Designing a nanobody against a DUF4283 domain

The starting design was a nanobody (VHH) modelled against a DUF4283 domain-containing protein from Alphaproteobacteria. All structures and binding effects described here are computed predictions, not experimental observations.

Target sequence: MAYYPPDLPSLPNIPIETAQENRSDPIKIVDFSGEHEQRISYAGPRRRRWTLKTPWIRAGVVGLFPPFWEGRQGQMLPFKFIWRQTEFFVRFDGEFDIFWRGPDLGQISFFVKEMHPSEIIT

Starting nanobody: QVQLVESGGGLVQSGDSLRLSCTASGRISDIYEIGWYRQAPGKRRELVADIFDNGFTYYADSVKGRFTISRDNTKDTVYLQMNSLKPEDTAVYYCNALKYGEPDDYWGKGTQVTVSS

Numbering runs sequentially along each chain, without an antibody scheme, and residues belong to the nanobody unless marked as the target's. E33 and D105 formed salt bridges with target R58, a loop residue also contacted by Y37, L47, N96 and L98. In CDR2, F52, F56 and Y58 covered the target's N13–P15 loop and the helix bearing G60, V61 and L64. Y32 and Y100 rested on target P55.

1. The first candidate combined D50S in CDR2 with Y100F in CDR3. D50 had grazed target R58 and V61, and Y100 had lain against target P55. The pair was disfavored by the calculation and dropped. S50 remained marginal, while F100 touched target E17 and P55. Removing an acid near an arginine may have hurt, but neither edit was isolated.

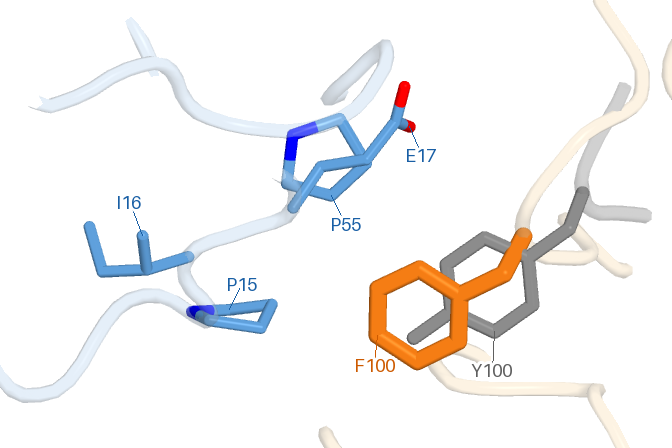
Y100F near target E17 and P55, with the old side chain gray, the new one orange and target residues blue. Here and below, any dashes link polar atoms that lie close in one sampled model; the text follows the consensus of the predictions, so the two can differ.

2. N54R changed a CDR2 residue that skimmed target N13–P15, and N96S shortened a CDR3 residue that hydrogen-bonded to and packed against target R58. Predicted affinity was essentially unchanged, so the starting design stayed. S96 still made a hydrogen bond and R54 only brushed the loop, which may explain the small effect.

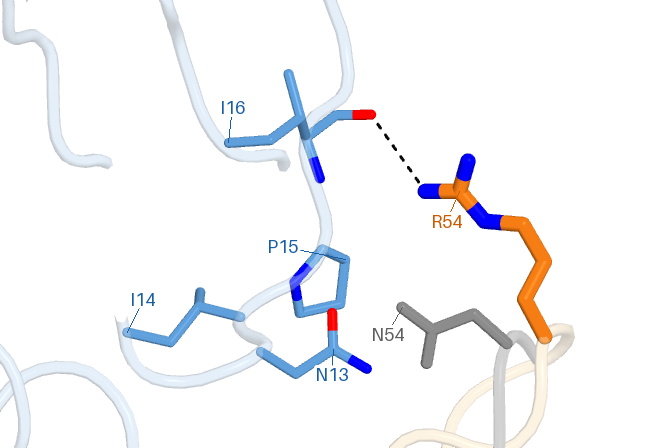
N54R beside target N13–I16.

3. Next came Y32D with D50R. Y32, in CDR1, had covered target P55 and W56 and bonded to the latter's backbone; D50 had barely reached target R58 and V61. This was a far poorer predicted binder, with no reliable placement on the target. Losing the ring or bringing a positive charge toward target R58 could each have been responsible.

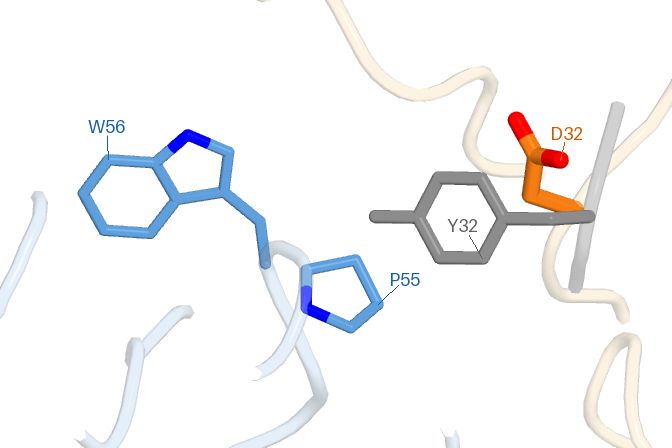
Y32D near target P55 and W56, overlaid on the earlier pose.

4. Y100W enlarged the ring on target P55, and E102D shortened a CDR3 residue with no lasting target contact. The calculation favored this candidate, making it the best design so far. W100 spanned target E17 and P55, although Y32's packing on target W56 and D104's salt bridge to target R101 disappeared. Since D102 also lacked steady contact, the broader ring was the likelier, though unproven, contributor.

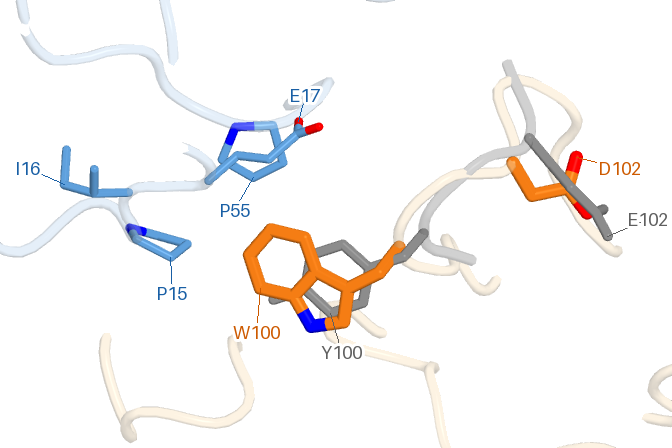
Y100W and E102D, with target P15–E17 and P55.

5. N96A removed an amide that had packed against and hydrogen-bonded to target R58. The edit was expected to enhance affinity and was carried forward. A96 hardly touched the arginine, and D50 exchanged its salt bridge there for packing on target V61. Salt bridges returned between R45 and target D104, and between nanobody D104 and target R101. A smaller side chain perhaps let the interface settle more comfortably.

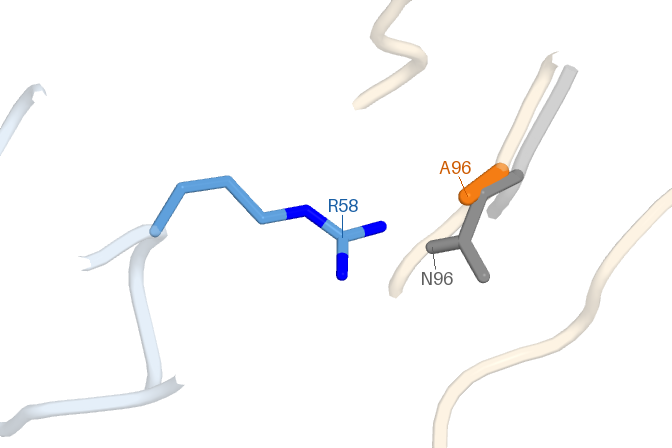
N96A beside target R58.

6. W100F and P103W both altered CDR3, where W100 had covered target E17 and P55, and P103 had met target R101 through packing and a backbone hydrogen bond. The candidate was strongly disfavored by the calculation and could not be placed with confidence. Exchanging a rigid proline for a bulky tryptophan may have disturbed the loop, as may shrinking W100.

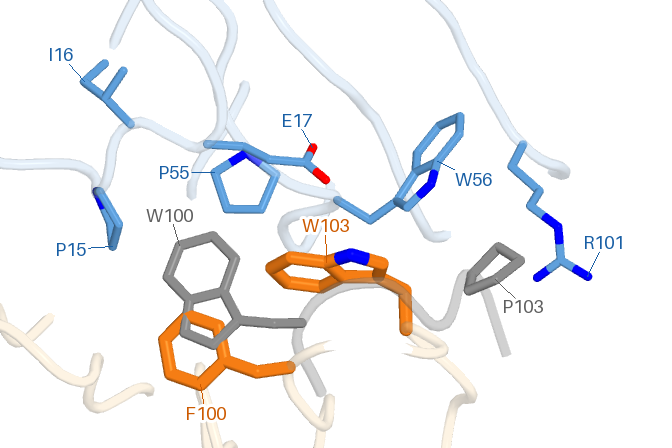
P103W and W100F overlaid on the earlier pose, near target E17, P55, W56 and R101.

7. Y58H changed the ring lying on target G60, V61 and L64, while D104G removed the acid paired with target R101. Together they were expected to reduce affinity. H58 kept the helix contacts, but that salt bridge vanished, along with R45's bridge and P103's packing. Either a more polar ring or a looser CDR3 could account for the decline.

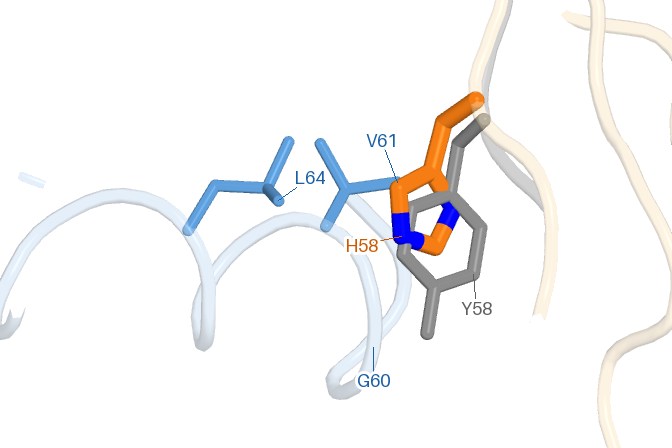
Y58H against target G60, V61 and L64.

8. F52M was paired with W100K. F52 had sat among target P15, I57 and V61, and W100 on target E17 and P55. A much poorer predicted binder resulted. M52 retained its neighbors, whereas K100 held no steady contact despite the nearby target E17. This suggested that a positive charge could not substitute for ring packing, though methionine may have shared the blame.

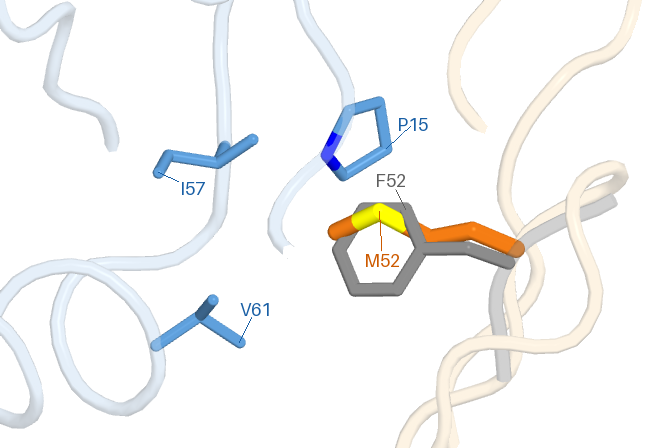
F52M among target P15, I57 and V61.

9. F56V and W100F shrank two aromatics: F56 had bridged target P12–I14 and L64, and W100 had covered target E17 and P55. The calculation heavily disfavored the pair. V56 reached only target N13, F100 only target E17, and R45's salt bridge was lost. Both replacements seemed too small to span their sites.

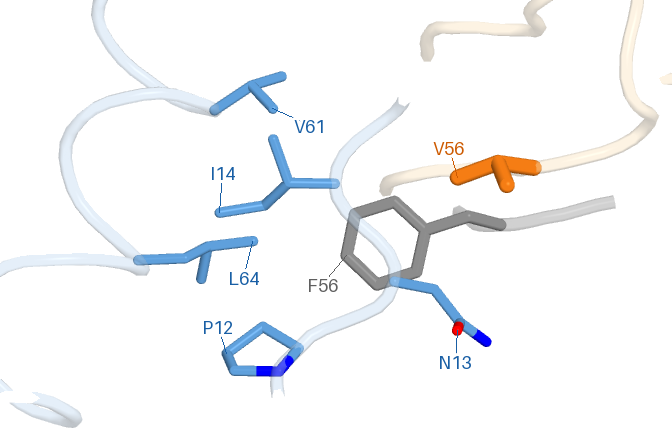
F56V with target P12–I14, V61 and L64.

10. Y58K alone replaced the ring on target G60, V61 and L64. It was expected to reduce affinity sharply. K58 touched the same residues, but E33 and L47 stopped packing on target R58. A flexible, charged chain was probably a poor cover for this nonpolar helix face.

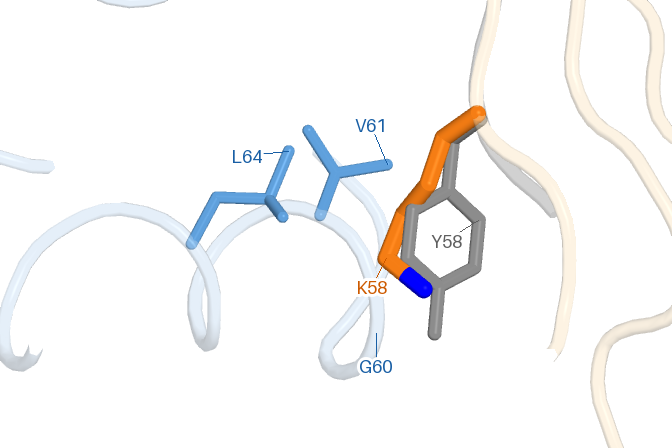
Y58K against target G60, V61 and L64.

11. E33L removed an acid bridged to target R58, and P103S replaced the proline against target R101. The candidate was a poorer predicted binder. L33 still packed on target R58, whose salt bridge passed to D50, and S103 touched target W56 and hydrogen-bonded to target R101. The contacts did not clearly explain the loss.

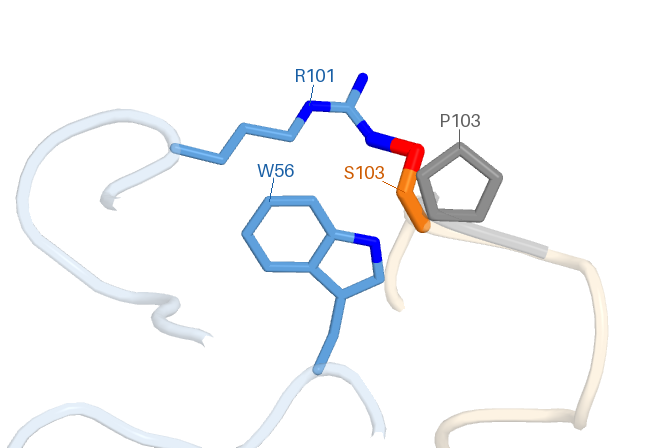
P103S near target W56 and R101.

12. Y32V and E33S shortened adjacent CDR1 residues. Y32 had packed on target P55 and bonded to the backbone of target W56, while E33 had paired with target R58. This candidate was favored by the calculation and became the best design so far. V32 touched target P15 and P55. Target R58 gained hydrogen bonds from S33 and the A96 backbone, plus a salt bridge from D50. That bridge had also appeared with L33, so the serine's bond or the valine's fit may have mattered more.

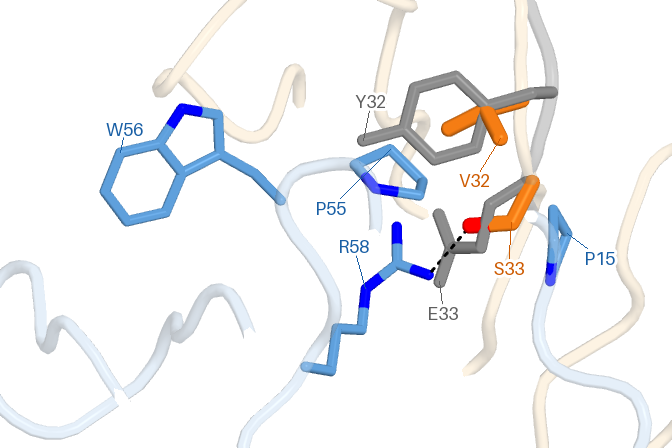
Y32V and E33S near target P15, P55, W56 and R58.

13. D50W and A96Q enlarged two neighbors of target R58. D50 had supplied a salt bridge and also touched target V61; A96 had bonded through its backbone. The edits were expected to reduce affinity greatly, and no dependable binding arrangement emerged. Crowding around the arginine and loss of the acid were plausible causes.

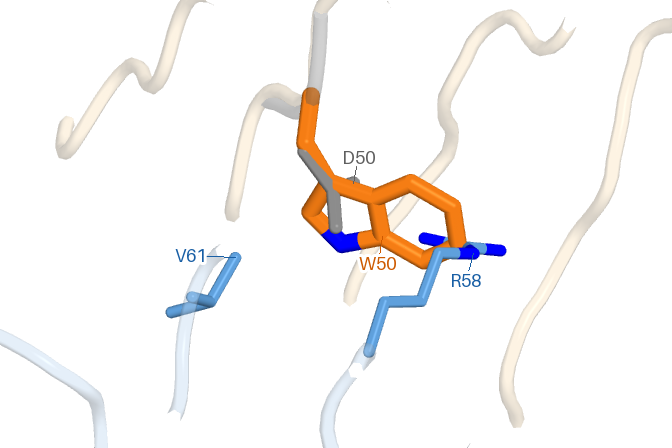
D50W overlaid on the earlier pose, beside target R58 and V61.

14. G101R added a side chain where the backbone bonded to target E17, and D104Y replaced an acid now only grazing target R101. The calculation showed no clear preference, so neither was kept. The new arginine preserved the backbone bond and packed on target E17, Y104 brushed target L105, and P103 lost its backbone bond. Gains and losses may have cancelled.

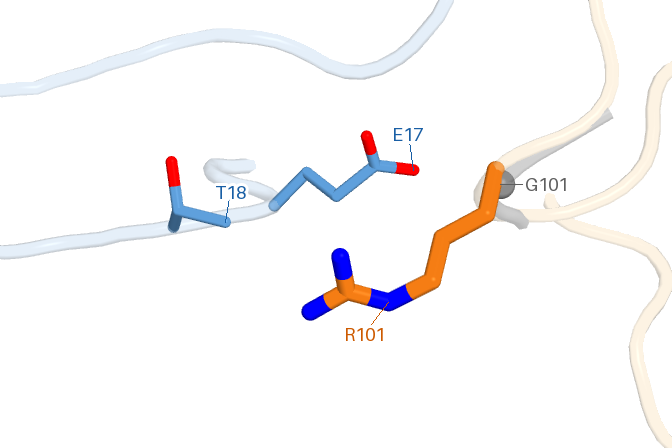
G101R near target E17 and T18.

15. Y58F removed the hydroxyl from the ring on target G60, V61 and L64, and D105E lengthened an acid bridged to target R58. The candidate was a comparable predicted binder and was not adopted. F58 kept the helix contacts, and E105 kept the bridge while reaching target L105. Ring and charge apparently mattered more than hydroxyl or exact length.

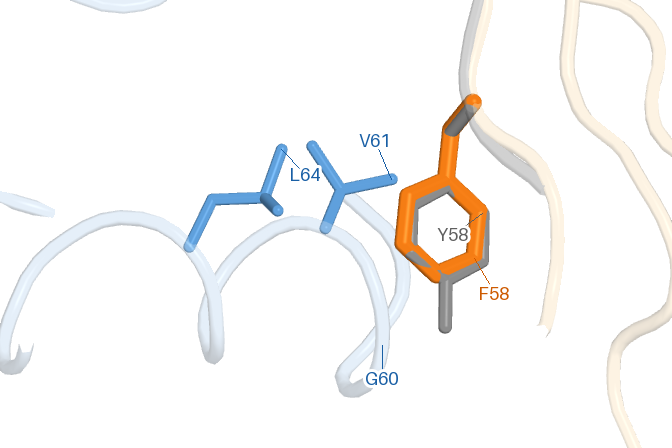
Y58F against target G60, V61 and L64.

16. F56I alone replaced the ring spanning target P12–I14 and L64. It was strongly disfavored by the calculation. I56 touched only target N13 and P15; V32 and W100 lost contact with target P15, and N54 lost its bond to the target N13 backbone. As with valine, a branched aliphatic side chain seemed unable to bridge loop and helix.

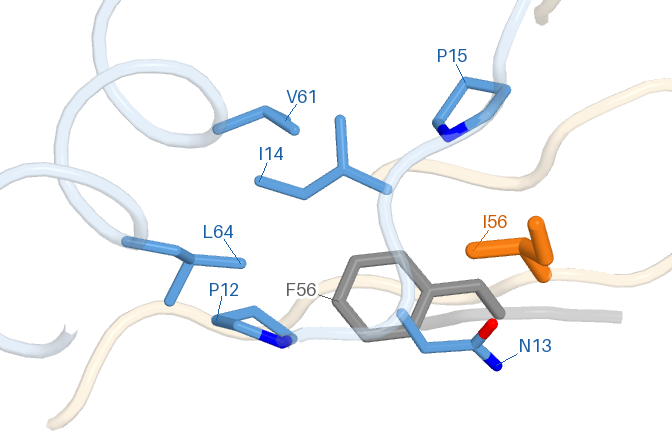
F56I with target P12–P15, V61 and L64.

The best design overall was candidate 12, carrying Y32V, E33S, N96A, Y100W and E102D. It was a far better predicted binder than the start, with a confidently modelled interface.

Final nanobody: QVQLVESGGGLVQSGDSLRLSCTASGRISDIVSIGWYRQAPGKRRELVADIFDNGFTYYADSVKGRFTISRDNTKDTVYLQMNSLKPEDTAVYYCAALKWGDPDDYWGKGTQVTVSS

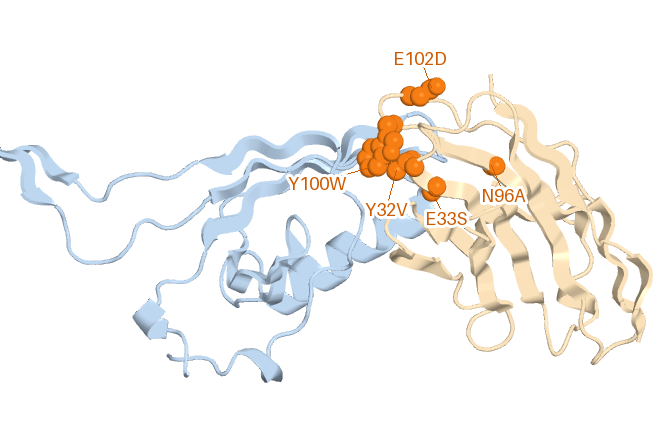
The final complex, with the target pale blue, the nanobody pale orange and side chains differing from the start as orange spheres.

The predictions favored enclosing target R58 with acids at nanobody positions 50 and 105, small residues at 33 and 96, and packing from Y37, L47 and L98. They also favored broad rings on the neighboring surface: F52 on target P15, I57 and V61, F56 between loop and helix, tyrosine or phenylalanine at 58, and W100 across target P15, E17 and P55. Compact V32 suited the two target prolines, and P103 sat against target R101.

The clearest things to avoid were an aliphatic residue at nanobody position 56 and lysine at 58. With less certainty, because the edits came in pairs, the predictions also argued against bulk or positive charge at 50, shrinking W100 and replacing P103.